Engineer: The target is a bacterial glyoxalase/bleomycin resistance protein/dioxygenase.

Target sequence: MAETIRVGSLRGIMMRGPGITSTLPFYEDMWGLSLVHKEDGIALLRGTGEEPFLYGLKDGPVFGIEYVHFAMPDRASMDALYRQVIARGGIALAEPGSFDDYAGGYGFEMLDPDNRRLRFRTEALTHDEEPEWAKPRKVSHVVLNTPDMDGVQEFYTHVLGFRVSDYSADQMVFLRCNSDHHSIALVRGNYASVNHVAFEMPSIDEFMRGIGRMKQKGHVPTWGPGRHGPGNNPFAYFVSPSGFVIEFTSELQQIDETTHEAQVWPRDKPEAMDRWMTAGPPTPAQRAVMQGRPDPGFPELAPARSKI

Starting minibinder: MDFTEEEKAFARRALRKIKAAVGEDKNSLQAFDLAVAEGLVDGFTEAQAEVVDFTSFYHLDIDA

Predicted complex (target, then binder):
Amino acid sequence: MAETIRVGSLRGIMMRGPGITSTLPFYEDMWGLSLVHKEDGIALLRGTGEEPFLYGLKDGPVFGIEYVHFAMPDRASMDALYRQVIARGGIALAEPGSFDDYAGGYGFEMLDPDNRRLRFRTEALTHDEEPEWAKPRKVSHVVLNTPDMDGVQEFYTHVLGFRVSDYSADQMVFLRCNSDHHSIALVRGNYASVNHVAFEMPSIDEFMRGIGRMKQKGHVPTWGPGRHGPGNNPFAYFVSPSGFVIEFTSELQQIDETTHEAQVWPRDKPEAMDRWMTAGPPTPAQRAVMQGRPDPGFPELAPARSKI
Amino acid sequence: MDFTEEEKAFARRALRKIKAAVGEDKNSLQAFDLAVAEGLVDGFTEAQAEVVDFTSFYHLDIDA
Repeated sequence: MAETIRVGSLRGIMMRGPGITSTLPFYEDMWGLSLVHKEDGIALLRGTGEEPFLYGLKDGPVFGIEYVHFAMPDRASMDALYRQVIARGGIALAEPGSFDDYAGGYGFEMLDPDNRRLRFRTEALTHDEEPEWAKPRKVSHVVLNTPDMDGVQEFYTHVLGFRVSDYSADQMVFLRCNSDHHSIALVRGNYASVNHVAFEMPSIDEFMRGIGRMKQKGHVPTWGPGRHGPGNNPFAYFVSPSGFVIEFTSELQQIDETTHEAQVWPRDKPEAMDRWMTAGPPTPAQRAVMQGRPDPGFPELAPARSKI
Repeated sequence: MDFTEEEKAFARRALRKIKAAVGEDKNSLQAFDLAVAEGLVDGFTEAQAEVVDFTSFYHLDIDA
């Protein structure tokens, strides 16, 4: 039996929506990202690390995810992932090939079970690291609401080689593709949508300074600051100008594959949800913000639906 | 937060009715959050909403 190919890492995410590129000043002036590419209806933003961009803004008629962005280390592993996707029943949109966008490189796209586009890229453009205090370094994780958490979990583990790090009751599952505790998490929701996108601050001091920067500019966290039990990471959630939730985080647990065993974190223990006991559980209003708008994805790209 | 047995019984009854209205396949948290979004629980007092929220978030007693 062939060894399961694992996705290498999370790169970031491209968001779409009406007039979303007009929100660019928020990400530059407040969130701490830097514009690296702008064209009609598209803006791409880097952090302080090597990634070509972390967060993209694409104008369009519907708010949602344009794609979730992953990395593979090389062309051989990219081609092996593509073959695994096909063999395990995934819906690839094309064979691996060259990208002609800003980041370039080689890879392919597919649909997940919620019709989300996933983009896998190797040989991407890289930047020199530009360390700057209290600015995001990378995207730490993307959290997805889904009405079929079990089915989407099966897809990420079976088709993409993710592994389960932990659960939160029957409500969330945390999925890793490398030593980070999670790059993807799934929330049992009422419809598919982005729950939030988390950005890694290089230290807890810089995490706190980022919160302070937002406060100086008139924004306070919608939830937090606190420290999650699963993943043991500090958190502070903010509502972006488009209504999408974004997070500063730091110190995400690193998994040792030889010793880690997934556990189910209880919800009836307050410290399991918030190790600092500073944020407490989210309110119904806070949960509604994280459920967000229904995001139908790209059902028109699925071959079984389009041929009739 | 400690709730009386009467308050817990109210929450169980409320969540059963909510699931009947929004979908029996939903867990208590999914059901309550949808009911809030659709205005189905706008008639709850603050105390009633609090006990139902607590029960739904912690998955207490409704699935027994």

Analyst: Every structure and outcome here comes from computer prediction, with nothing measured in a lab.

Engineer: Is F to E at binder position 57 bad news for binding?

Analyst: Yes, predicted binding falls. The binder's F57, in helix 3, rests against the target's R267, M273, P281, P282 and R287. With glutamate there, the binder has no reliable placement. The arginines might seem to invite an acid, but the methionine and prolines probably need a broad nonpolar partner. The starting design remains the template, the best so far.

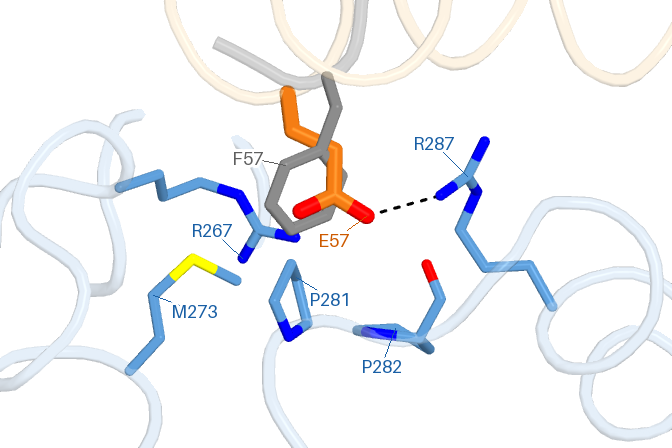
F to E at position 57, beside target R267, M273, P281, P282 and R287, with the old side chain gray, the new one orange and target residues blue. In every panel, a dashed line is a polar contact in that particular model; the description keeps to bonds found in a majority of the models.

Engineer: Say whether F to W at the same position raises binding.

Analyst: It does, in the prediction. W57 keeps the target's R267, P281, P282 and R287 as neighbors, though not M273, and its backbone hydrogen-bonds to R267. The binder's L60 also comes to lie against R267. The larger ring plausibly covers the prolines and flat arginine groups better. W57 joins the template.

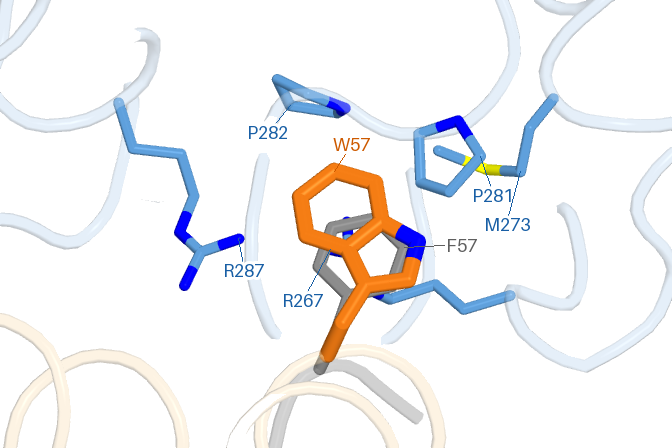
F to W at position 57, with target R267, M273, P281, P282 and R287.

Engineer: Should I prioritize D to L at position 33 when choosing binders to make?

Analyst: No, expected binding drops sharply. The binder's D33, in helix 2, lies against the target's R287 and forms a salt bridge with it. Leucine can offer neither charge nor hydrogen bonds from its side chain, which may be why the variant finds no dependable fit. D33 stays.

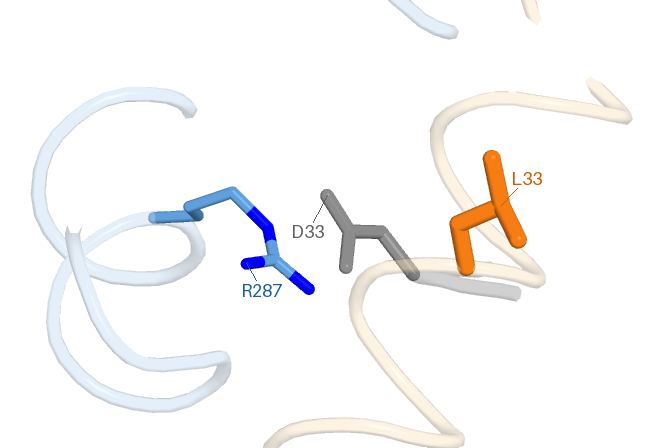
D to L at position 33, overlaid on the template's pose, with target R287.

Engineer: How does binding shift, if at all, with F to R at position 54?

Analyst: The prediction shifts far downward. The binder's F54, in helix 3, has no consistent contact with the target at this stage, so lost contacts don't explain why the variant's placement becomes uncertain. The ring may support the binder's own fold. The template keeps it.

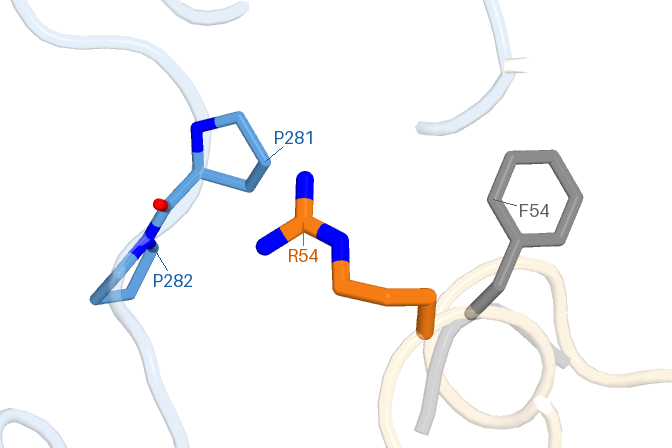
F to R at position 54, overlaid on the template's pose, with target P281 and P282.

Engineer: Where does L to D at position 29 stand relative to the template?

Analyst: Ahead, in modelled binding. The binder's L29, in helix 2, touches the target's Q171 and R287. Aspartate stays against Q171 and forms a salt bridge with R267. Elsewhere, the binder's N27 gains a hydrogen bond to target D170, and its F32 settles against P284 and R287. Some contacts go, including the hydrogen bond from binder K26 to target N190. A polar group seems to suit these surroundings better than leucine, although the rearrangement may contribute too. D29 is carried forward.

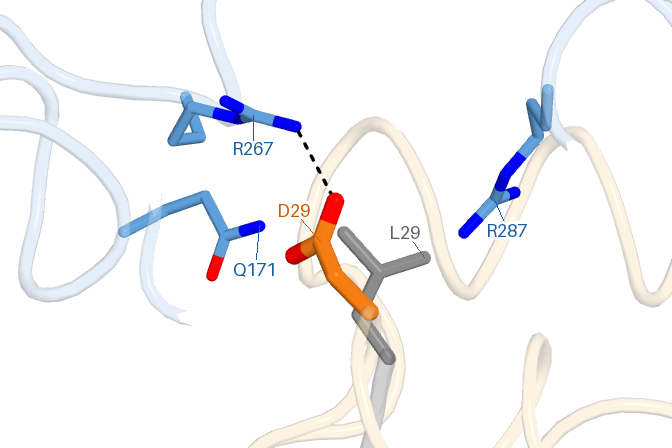
L to D at position 29, with target Q171, R267 and R287.

Engineer: Is L to T at position 34 bad news?

Analyst: Yes, computed binding is much weaker. The binder's L34, in helix 2, leans on the target's N190. Threonine hydrogen-bonds to that residue instead, but the binder's F32 loses its hold on P284 and R287. Leucine's bulk and its greater tendency to form helices may matter more than the new bond. L34 stays.

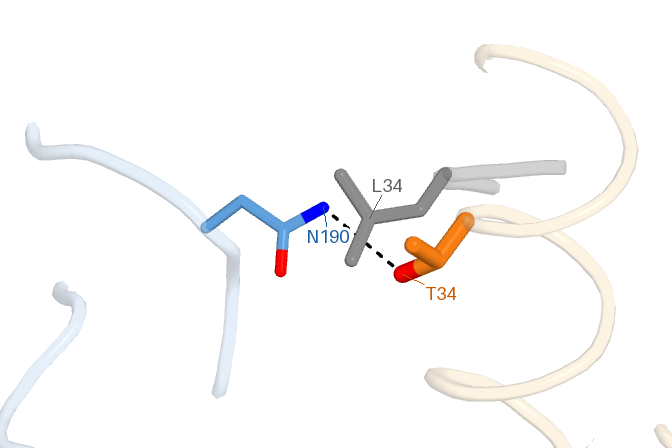
L to T at position 34, with target N190.

Engineer: Does Y to E at position 58 raise binding?

Analyst: It doesn't; it lowers predicted binding greatly. The binder's Y58, in helix 3, spreads across the target's R267, P270, M273 and P281, and shares a backbone hydrogen bond with D268. Glutamate touches only D268, another acid, and the salt bridge from binder D29 to R267 disappears. As at position 57, this largely nonpolar patch appears to favor a ring. The replacement is dropped.

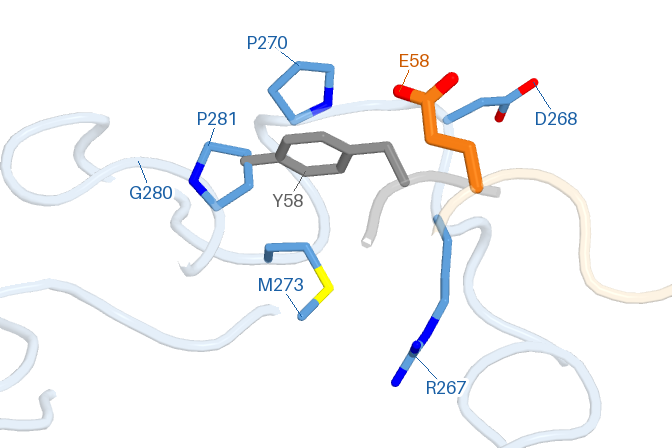
Y to E at position 58, with target R267, D268, P270, M273, G280 and P281.

Engineer: Is N to Y at position 27 worth prioritizing?

Analyst: No, binding is expected to fall steeply. From a loop, the binder's N27 hydrogen-bonds to the target's D170 and Q171. Tyrosine only grazes Q171, and the binder's Q30 loses contact with R188 and its bond to the G189 backbone. A small amide probably fits where a bulky ring disturbs its neighbors. N27 stays.

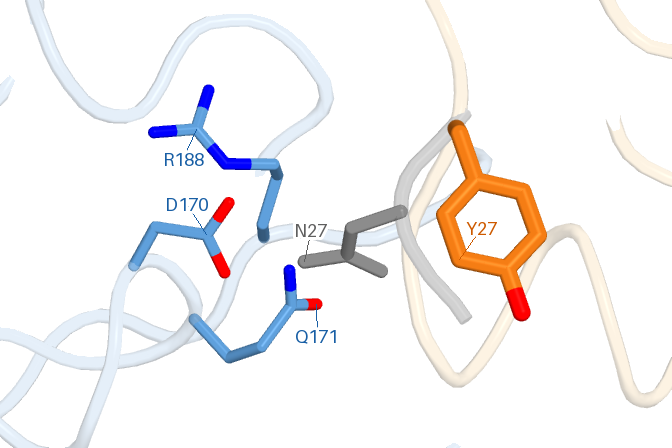
N to Y at position 27, with target D170, Q171 and R188.

Engineer: How does binding move with Q to N at position 30?

Analyst: A long way down, by prediction. The binder's Q30, in helix 2, lies along the target's R188 and N190 and hydrogen-bonds to the G189 backbone. Asparagine keeps the bond from its own backbone to N190, but loses that packing and bonds to the R188 backbone instead. The binder's D53 and F54 also part from target T283 and P281, respectively. The amide is the same, so reach is the likely issue. Q30 remains.

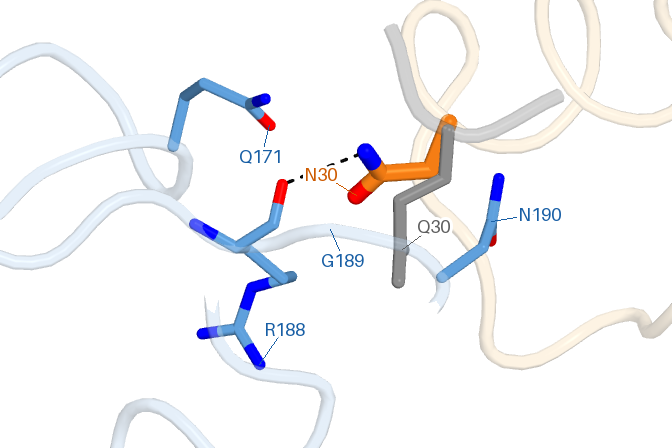
Q to N at position 30, with target Q171, R188, G189 and N190.

Engineer: Where does F to E at position 54 stand against the template?

Analyst: Far behind in computed binding. In the current template, the binder's F54 touches the target's P281. Glutamate trades that for a salt bridge with R287, while binder D29 loses its bridge to R267 and binder F32 leaves P284. Both charges fare badly at position 54, which suggests that its nonpolar bulk matters. F54 is kept.

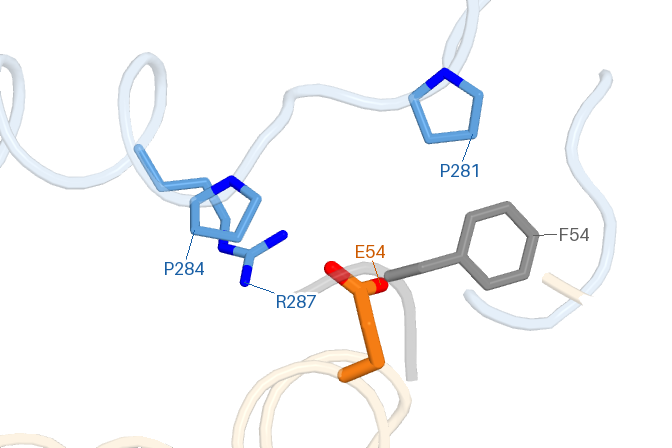
F to E at position 54, with target P281, P284 and R287.

Engineer: Is H to I at position 59 bad news for binding?

Analyst: Yes, the predicted loss is large. The binder's H59, in the loop after helix 3, sits against the target's R267. With isoleucine, no convincing bound arrangement emerges. A flat, polar ring may suit the arginine better than a branched hydrocarbon, though that contact hardly explains so large an effect. H59 stays.

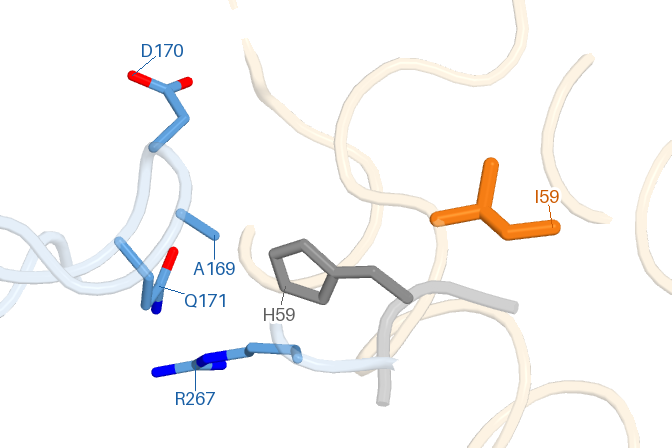
H to I at position 59, with target A169, D170, Q171 and R267.

Engineer: Say whether D to N at position 53 raises binding.

Analyst: It does, as modelled. The binder's D53, in helix 3, touches the target's T283 and P284 and holds R287 through a salt bridge and a backbone hydrogen bond. Asparagine keeps the P284 contact and the backbone bond, swaps the bridge for a hydrogen bond, and bonds to the P282 backbone. Unlike a charged aspartate, its side chain can donate a hydrogen bond to a carbonyl, which may explain the gain. Binder D33 also loses its bridge to R287, so that pairing appears dispensable here, despite the round with leucine. N53 enters the template.

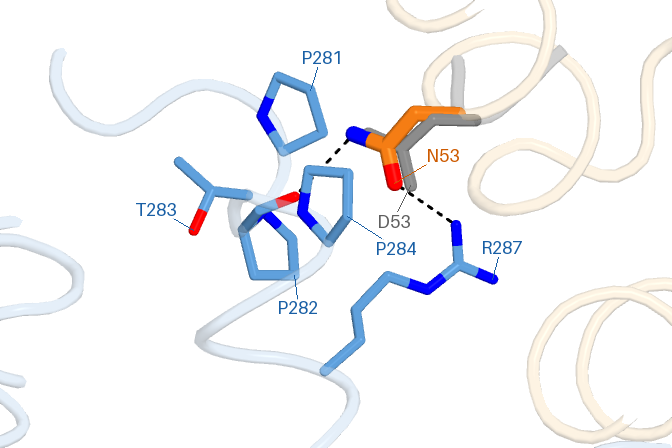
D to N at position 53, with target P281, P282, T283, P284 and R287.

Engineer: Should I prioritize F to Q at position 32?

Analyst: No, predicted binding falls heavily. The binder's F32, in helix 2, covers the target's P284 and R287. With glutamine, the binder's position on the target becomes unclear. A flexible amide is probably a poor substitute for a ring against proline and arginine. F32 stays.

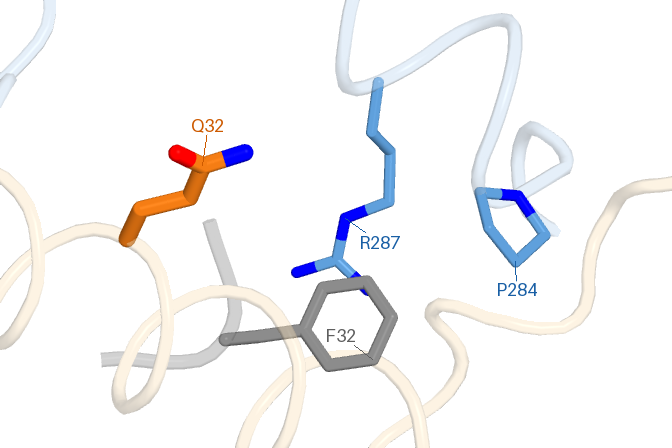
F to Q at position 32, overlaid on the template's pose, with target P284 and R287.

Engineer: How does binding shift with D to Y at position 29?

Analyst: It hardly shifts in the prediction. The binder's D29 now hydrogen-bonds to the target's Q171 and forms salt bridges with R267 and R287. Tyrosine instead lies against Q171, V187 and R267, with a backbone bond to R287. Meanwhile, binder D33 regains its bridge to R287 and binder H59 bonds to Q171. These gains seem to offset the lost bridges, so an acid is apparently not required here. The template keeps D29.

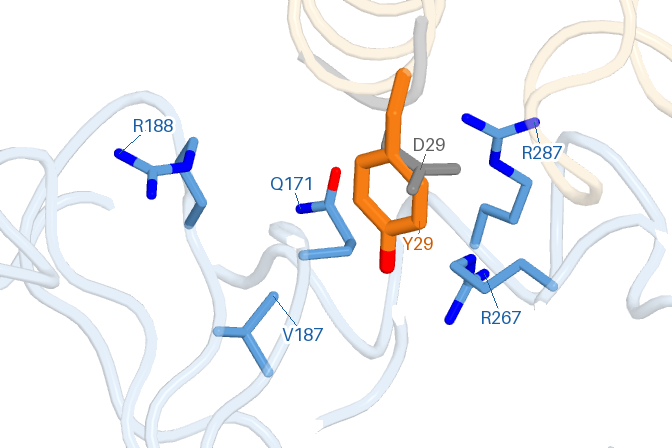
D to Y at position 29, with target Q171, V187, R188, R267 and R287.

Engineer: Which design comes out best overall?

Analyst: The one combining F to W at position 57, L to D at position 29 and D to N at position 53. Its modelled interface is confident, and its predicted binding is far better than the starting design's.

Final sequence: MDFTEEEKAFARRALRKIKAAVGEDKNSDQAFDLAVAEGLVDGFTEAQAEVVNFTSWYHLDIDA

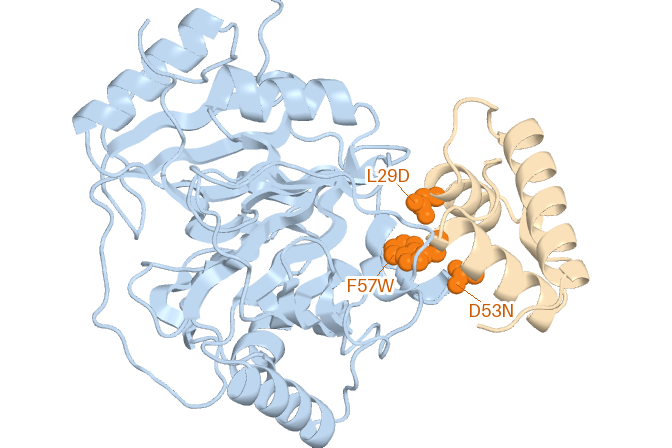
The final complex, with the target pale blue, the binder pale orange and side chains that differ from the start as orange spheres.

Engineer: What does this target want from a binder?

Analyst: The predictions favor aromatic rings at binder positions 32, 54, 57 and 58, covering the target's proline-rich surface from P281 to P284, along with M273, R267 and R287. Tryptophan is preferred at 57. They also favor well-placed amides on the binder: N27 by target Q171, the long Q30 along R188 to N190, and N53 by the P282 backbone and R287. Binder position 29 takes aspartate or tyrosine about equally, while D33, L34 and H59 each beat the one alternative tried.

They disfavor trading those rings for charged or flexible polar groups, putting a bulky ring at 27, or shortening the side chain at 30. An extra salt bridge is no guarantee, even beside the target's arginines: the predictions prefer side chains that fit their own spot while preserving their neighbors' contacts.